# Mutating a nanobody against NAD(P)H-hydrate epimerase

The target, NAD(P)H-hydrate epimerase from Leuconostoc gelidum subsp. gasicomitatum, or possibly one domain of it: MQLVTASEMQKIDTYTVNTIGMPQDVLIERAALSVIDVIGAGHFNLEHILVLAGLGNNGADGVAITRLLYAQGFNVSLQFVGNVSRAKESVQRQLAIIEKYGLVRSEKSDFNEATLIIDAIFGTGLNNLLPEGLQKMIKAANHIEKTVIAIDTPTGIDATTGEVRGAALKAHTTVTFGYNKIGLTRRVGGYLSGNVIVKDIGLLTPPDFSFSDTEENHSTKDV

The starting nanobody: ELQLVESGGGLVQAGGSLTVSCAASGFKFRFSYTGWSRQAPGKERELVAAISSFGITNYADTVKGRFTISRDNAKNTLYLQMNSLKPEDTAMYYCAKNGGDGNGEFDYWGQGTQVTVSG

Backbone model:
């Protein structure tokens, strides 16, 4: 299977939306539906689902997942990491929709009460150390072994290198889109990603796209 | 305090039908991976049927087409409809709940209800 860098995945996403013209909300909905399928096929306790949403496209997926779970009658809480007024337009559109479904998002949720956490904070765009407050939350969740489904990439994992950026959530399952990422296959990133499931959401790769010549694409014989 | 209470077992002739049910307190079937297992004398406990929170069902090969798992979310009750019963179906039937950690094993069990198929 072709592995990609974060940068390559960004280029494929941008091509699909900007050049092909696939509406971004169609991709968000297909991503969310694929995550719902994974949840439904699994053996998770769904009594108290906590969705942690970031401010970028991963967060938009998180809001859409929240809407789908809420519409089916689950007890789901939506909590943003960061200032929601600074969230991308995709997040704001999904928020406007879910508010009409009648969900009132939580400013704070009791993290310890969650029976399942949906990690939609950061995906492939993470390049910097996580803020210390988020690192503490992550370490607490990992210590008490909270069950986590990560969207695209476990928060804290560099999707290209597999390095931990301060702290990283340990996922039971990671649902990633289009292609698997190099960082989800490296020793630490692979362990923290759990069961990685690659879902097709309708992304299109540019003609003659040049994939990076990575150690993992070359070195399967050497390791 | 989590409880699972089975009922509806009994003696039935081969070829007959029986429904067993399970009432739960302390959790909701709607939000859990739950099911039925059985244990015949001298044998290991085996999965019979399971149902996910989303309503996706799974059956042991030995009961496919004859048994149907269902639930009533309003009454918080799980059912197993057993048709075309065979003497080999004779067992203690247990209602069961997964612990929810994603690993697929049942962790909580009721006391069981005896189903005996004669003939």
């Amino acid at each position: 299977m072709q592995l990609v860098t974060a940068s390559e995945m960004q280029k494929i996403d941008t091509y699909t939306v900007n050049t092909i013209g696939m509406p971004q909300d169609v991709l968000i909905e297909r991503a969310a539906l694929s995550v719902i399928d994974v949840i439904g096929a699994g053996h998770f306790n769904l009594e108290h689902i906590l969705v942690l949403a970031g401010l970028g496209n991963n967060g938009a997926d998180g809001v859409a997942i929240t809407r789908l779970l809420y519409a089916q009658g689950f007890n789901v809480s939506l909590q943003f990491v960061g200032n929601v007024s600074r969230a991308k337009e995709s997040v704001q559109r999904q928020l406007a929709i879910i508010e009409k479904y009648g969900l009132v998002r939580s400013e704070k949720s009791d993290f310890n009460e969650a029976t399942l956490i949906i990690d939609a904070i950061f995906g492939t765009g993470l390049n910097n150390l996580l803020p210390e407050g988020l690192q503490k939350m992550i370490k607490a969740a990992n210590h008490i072994e909270k069950t986590v489904i990560a969207i695209d990439t476990p928060t804290g994992i560099d999707a290209t290198t597999g390095e931990v950026r301060g702290a990283a959530l340990k996922a039971h399952t990671t649902v990633t889109f289009g292609y698997n990422k190099i960082g989800l296959t490296r020793r630490v990133g692979g362990y923290l990603s759990g069961n990685v499931i690659v879902k097709d959401i309708g992304l299109l790769t540019p003609p003659d796209f040049s994939f990076s010549d990575t150690e993992e694409n070359h070195s399967t014989k050497d390791v | 305090e989590l409880q699972l209470v089975e009922s509806g077992g009994g003696l039935v002739q081969a070829g007959g039908s029986l429904t067993v049910s399970c009432a739960a307190s302390g959790f909701k079937f709607r939000f859990s991976y739950t099911g039925w297992s059985r244990q015949a004398p001298g044998k290991e406990r085996e999965l019979v049927a399971a149902i996910s929170s989303f309503g996706i069902t799974n059956y042991a090969d030995t009961v496919k087409g004859r048994f149907t798992i269902s639930r009533d979310n309003a009454k918080n009750t799980l059912y197993l409809q057993m048709n075309s019963l065979k003497p080999e179906d004779t067992a203690m039937y247990y209602c069961a709940k997964n612990g929810g950690d994603g690993n697929g094993e049942f962790d909580y069990w009721g006391q069981g209800t005896q189903v005996t198929v004669s003939g």

The site combined a hydrophobic patch (target Ile36, Ile39, Gly40, Leu46 and Phe74) with a largely polar loop running from His43 to Glu47. Binder Phe54, in CDR2, lay on the patch, with Ser53 alongside. In CDR1, Phe31 rested against target Leu46, Glu47 and Phe74, Tyr33 against target His43, and Arg30 reached target Gln72 and Phe74. The backbone of CDR3 Gly102 hydrogen-bonded to target His43 and His172. Numbering is sequential along each chain and follows no antibody scheme.

All structures and outcomes here were computed, and none was measured.

1. D101Y was predicted to be favorable for binding. In CDR3, Asp101 had only grazed target His43, Thr147 and His172, whereas the tyrosine lay against target Lys146 and hydrogen-bonded to it. A ring with a hydroxyl plausibly suits lysine's aliphatic stem and polar tip. Elsewhere, binder Phe27 and Phe31 gained contacts with target Glu47, and Phe31 with target Gly73, while some packing on target Ile39, Leu46 and Phe74 lapsed. This became the working design.

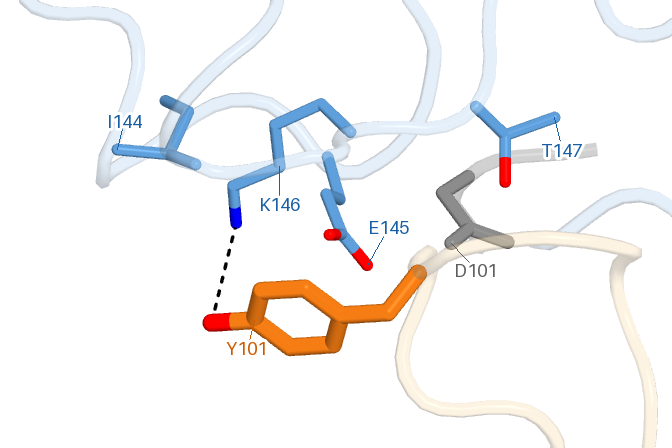
D101Y, with the old side chain (gray) overlaid on the new (orange), near target Ile144, Glu145, Lys146 and Thr147 (blue). Each close-up shows one of several predicted models, with close polar atoms joined by dashes; some don't hold up in repeat predictions, and the text doesn't count them.

2. In the presence of F31N and N98H, predicted binding appeared greatly diminished. Binder Phe31 had lain against target Glu47, Gly73 and Phe74, and CDR3 Asn98 had hydrogen-bonded to target His43 and Asn45. The variant could not be placed reliably, so its contacts are unknown. Losing the aromatic ring may have mattered, but the mutations cannot be separated.

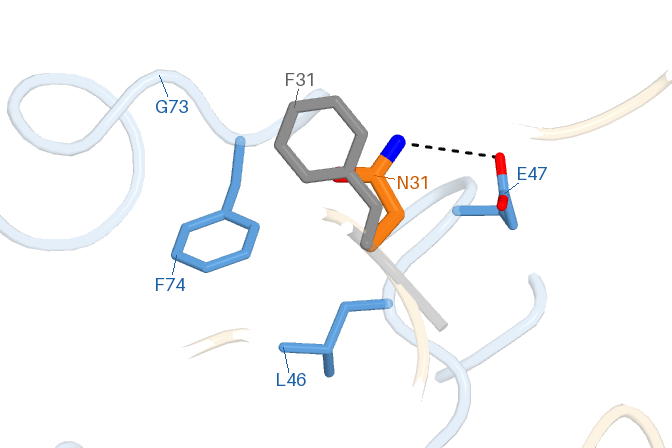
F31N beside target Leu46, Glu47, Gly73 and Phe74.

3. Applied to the working design, R30S with S52L was predicted to be highly detrimental. Binder Arg30 and Ser52 had hydrogen-bonded to the target backbone at Gln72 and Gly40, respectively. No trustworthy complex emerged. Serine probably lacks arginine's reach, and leucine has no hydroxyl, so either mutation could have removed an anchor.

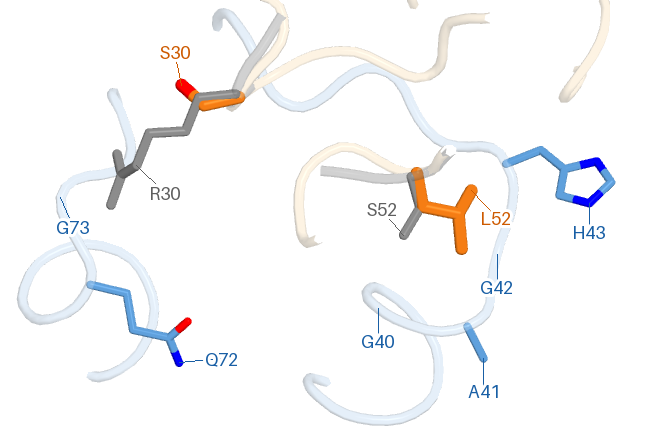
R30S and S52L overlaid on the earlier pose, with target Gly40 to His43, Gln72 and Gly73.

4. Relative to the working design, S32K with N98L greatly weakened the modelled association. CDR1 Ser32 had hydrogen-bonded to target Glu47. Lysine might have paired with that carboxylate, but the model was too uncertain to tell. Leucine could not reproduce the side-chain hydrogen bond from binder Asn98 to the backbone of target His43, which is one possible cause.

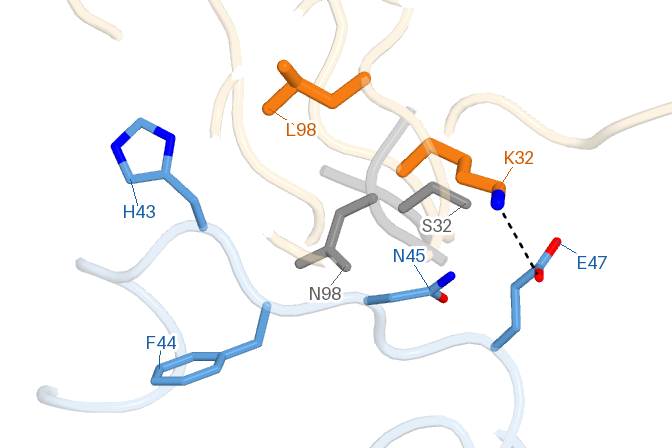
S32K and N98L near target His43, Phe44, Asn45 and Glu47.

5. For Y33H with N98T, the computed call was far worse. Binder Tyr33 and Asn98 had both hydrogen-bonded to target His43, with the tyrosine also leaning against it. The replacements are polar but shorter, so reach may have been the difficulty, though there was no dependable pose to confirm it.

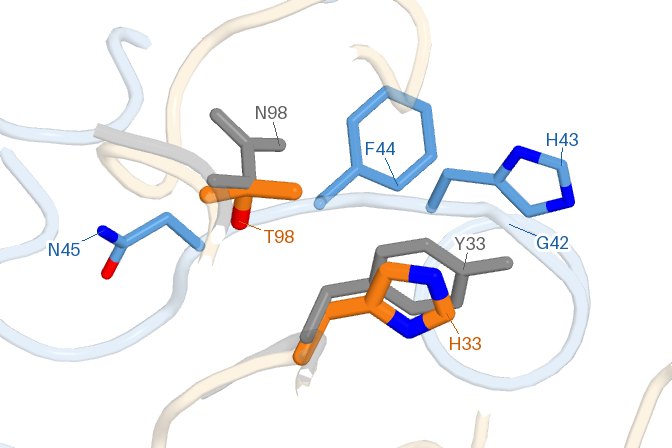
Y33H and N98T superimposed on the earlier pose, with target Gly42 to Asn45.

6. F31Y was predicted to be strongly unfavorable for binding. The tyrosine kept the main-chain hydrogen bonds to target Leu46 and Glu47 and the packing against Glu47 and Phe74. At target Gly73 it exchanged packing for a hydrogen bond to the backbone, while binder Tyr101 lost its hydrogen bond to target Lys146. The added hydroxyl may have been awkward to accommodate, but these modest changes do not explain so large a drop.

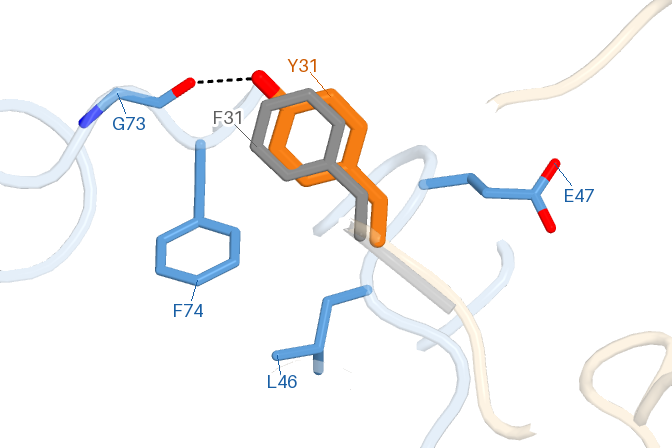
F31Y with target Leu46, Glu47, Gly73 and Phe74.

7. With S53P present, modelled binding appeared sharply diminished. Binder Ser53 had sat against target Leu46, and the variant found no convincing placement. Proline removes both the hydroxyl and the backbone NH and restricts the main chain, which may have distorted CDR2 next to Phe54.

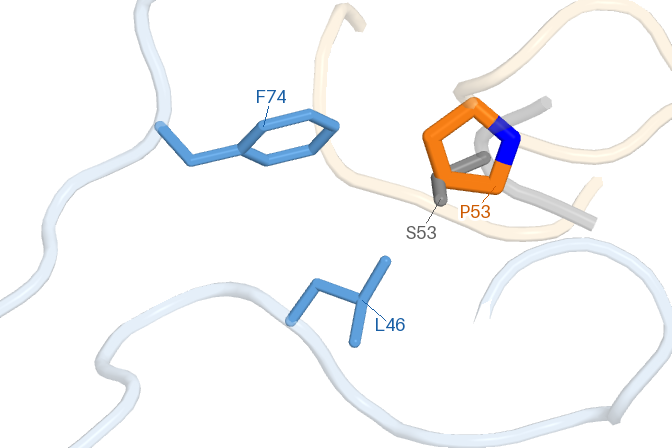
S53P beside target Leu46 and Phe74.

8. Applied together, Y33L and K97T were predicted to be very damaging to binding. Leucine removed the ring and hydroxyl that binder Tyr33 had presented to target His43. Threonine removed the charge behind the salt bridge from CDR3 Lys97 to target Glu47. Either loss might have sufficed, and the new contacts could not be established.

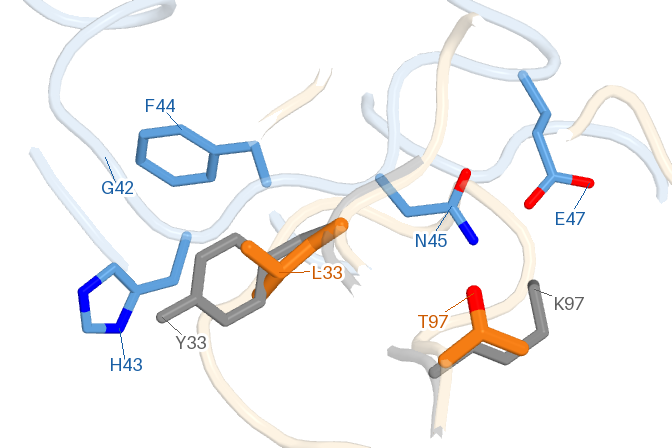
Y33L and K97T overlaid on the earlier pose, with target Gly42 to Asn45 and Glu47.

9. Compared with the working design, F54M weakened the predicted association. Binder Phe54 had covered target Ile36, Gly40, Leu46 and Phe74. Methionine kept Gly40 and Phe74 but let go of Ile36 and Leu46. Hydrophobicity alone seemed insufficient here, probably because a narrow, flexible chain cannot span the patch as a flat ring does.

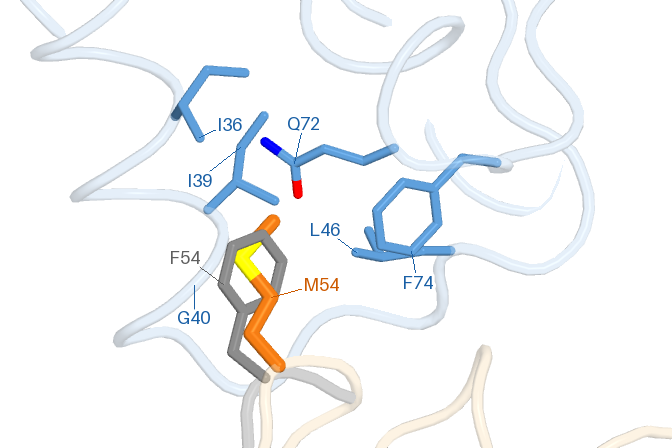
F54M among target Ile36, Ile39, Gly40, Leu46, Gln72 and Phe74.

10. The prediction for Y33T with S53Y was far worse. Threonine stripped away the binder's ring at target His43, while tyrosine put a bulky group where binder Ser53 had met target Leu46. Lost packing and new crowding are both plausible, but without a reliable complex neither can be assigned the blame.

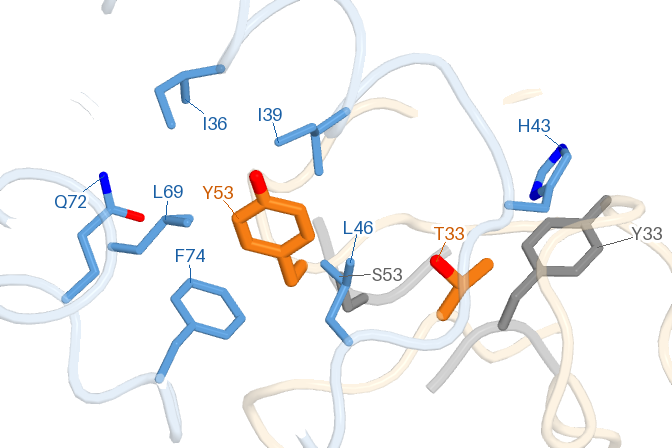
Y33T and S53Y with target residues including Ile36, His43, Leu46 and Phe74.

11. F31Q with K97H was computed to be highly unfavorable for binding. Glutamine put a polar amide where binder Phe31 had met target Glu47, Gly73 and Phe74. Histidine, shorter than lysine and mostly uncharged at neutral pH, would probably not sustain the salt bridge from binder Lys97 to target Glu47. The variant's position remained unresolved.

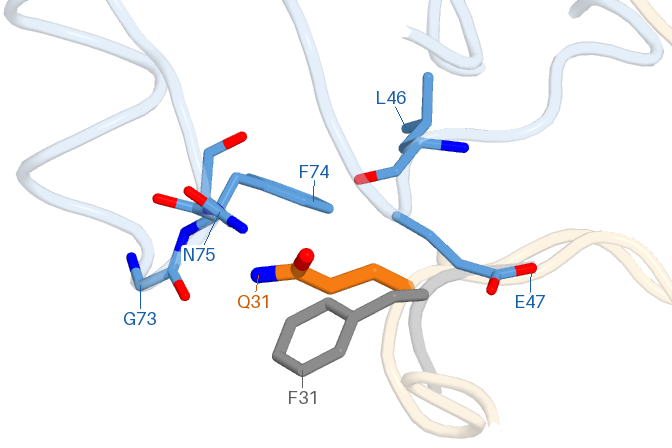
F31Q superimposed on the earlier pose, with target Leu46, Glu47 and Gly73 to Asn75.

12. In the presence of F27N and N98W, predicted binding appeared much reduced. Binder Phe27 had rested on target Glu47, and binder Asn98 had bonded to target His43 and Asn45. No credible pose was obtained. An indole may fit poorly against that polar stretch, although the loss of the CDR1 ring confounded this round.

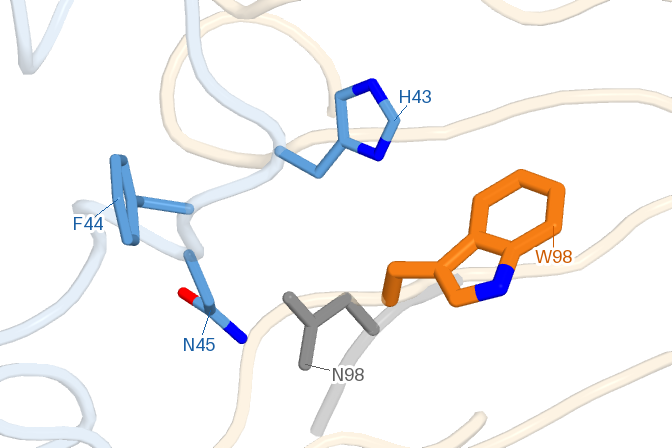
N98W overlaid on the earlier pose, beside target His43, Phe44 and Asn45.

13. Applied alone, S53D was predicted to be severely detrimental to binding. The serine had touched target Leu46, and the aspartate variant could not be positioned with confidence. Burying a carboxylate at the hydrophobic patch would probably be costly. Taken with S53P, this suggested a position suited to a small, neutral residue that leaves the backbone free.

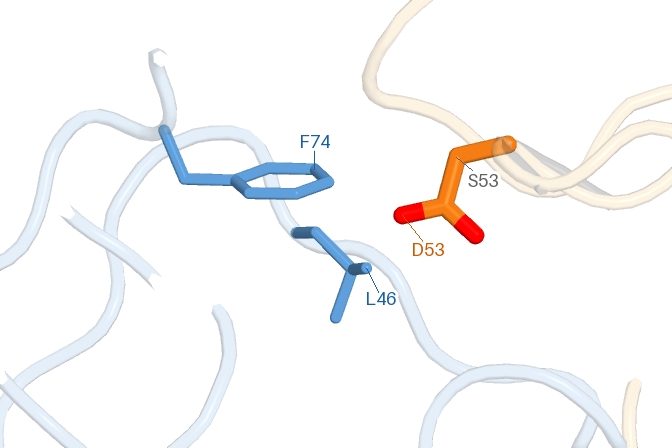
S53D superimposed on the earlier pose, near target Leu46 and Phe74.

14. Relative to the working design, Y33F with I56M greatly weakened the computed association. Phenylalanine kept the ring of binder Tyr33 but lacked the hydroxyl for bonding to target His43. CDR2 Ile56 had only brushed target Gly40 and Ala41. That makes the hydroxyl a suspect, but the pose was uncertain, and the methionine could have altered CDR2 itself.

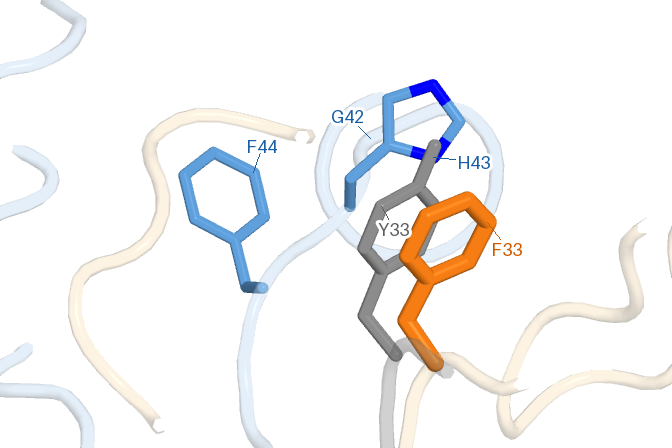
Y33F beside target Gly42, His43 and Phe44.

15. For F54L with N98D, the computed call was much worse. Leucine offered less surface than binder Phe54 had spread over the target's hydrophobic patch. Aspartate resembles binder Asn98 in shape, but its side chain cannot donate a hydrogen bond to the backbone of target His43. Both explanations remain inferences, since no reliable complex was found.

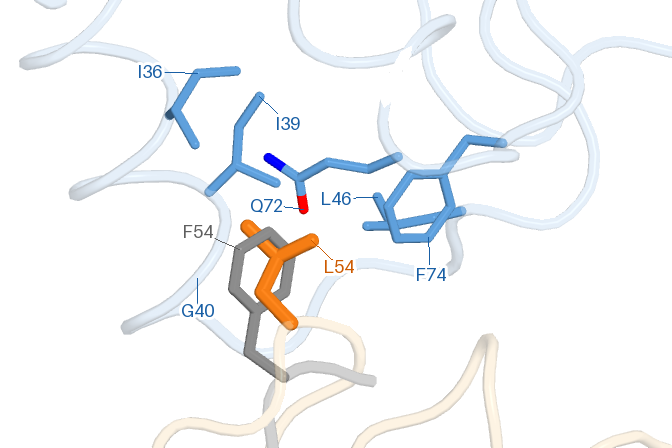
F54L among target Ile36, Ile39, Gly40, Leu46, Gln72 and Phe74.

16. S32F with G104P was predicted to be strongly favorable for binding. Binder Phe32 traded the serine's hydrogen bond to target Glu47 for packing against Asn45 and Glu47. In CDR3, Gly104 had scarcely reached target His43 and His172, whereas proline settled against His43 and may have stiffened its own loop. Binder Phe54 gained target Ile39 and Gln72. Binder Phe31 regained packing on target Leu46 but lost Gly73 and its main-chain bond to Glu47, and binder Phe27 also left that glutamate. Broader packing may explain the gain, though neither mutation was tested alone. Both entered the working design.

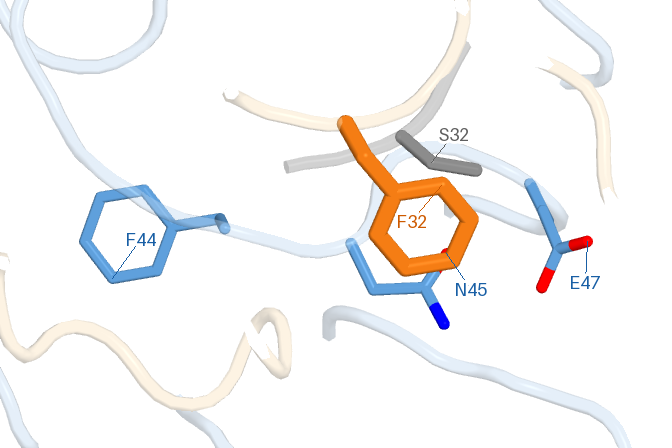
S32F beside target Phe44, Asn45 and Glu47.

The best design overall carried S32F, D101Y and G104P, had a confidently modelled interface, and was predicted to bind far better than the start: ELQLVESGGGLVQAGGSLTVSCAASGFKFRFFYTGWSRQAPGKERELVAAISSFGITNYADTVKGRFTISRDNAKNTLYLQMNSLKPEDTAMYYCAKNGGYGNPEFDYWGQGTQVTVSG

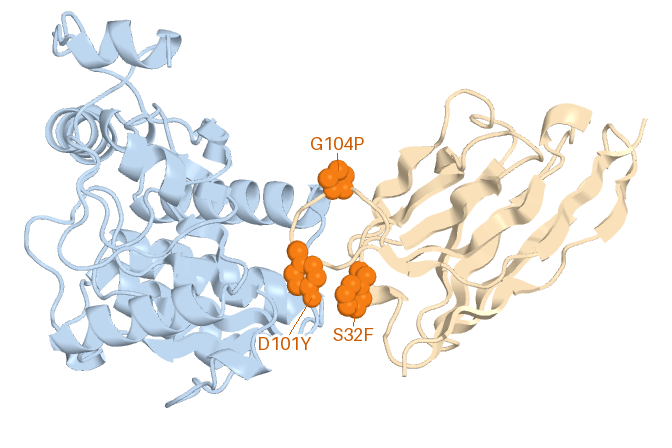
The whole final complex, with the target pale blue, the binder pale orange and the side chains from S32F, D101Y and G104P as orange spheres.

For this target, the predictions favor aromatic cover on the hydrophobic patch, together with packing and backbone hydrogen bonds along the adjoining loop. In the final model, binder Phe54 spanned the patch and Phe31 lay at its edge, while the main chains of binder Phe31, Gly100 and Gly102 paired with target Leu46, Asn45 and His43, respectively. Single mutations give the clearest preferences in the binder: phenylalanine over methionine at 54, phenylalanine over tyrosine at 31, serine over proline or aspartate at 53, and tyrosine over aspartate at 101.

The predictions also favor binder Phe32 and Pro104 as a pair, laying nonpolar rings against the target loop. More tentatively, because these positions changed only alongside others, they favor keeping binder Tyr33 and Asn98 for target His43, a positive Lys97 for target Glu47, and binder Arg30 and Ser52 as hydrogen-bond donors to the target backbone. They argue against giving up the rings at binder positions 31, 33 and 54, adding polarity at 31, or putting a negative charge or a proline at 53.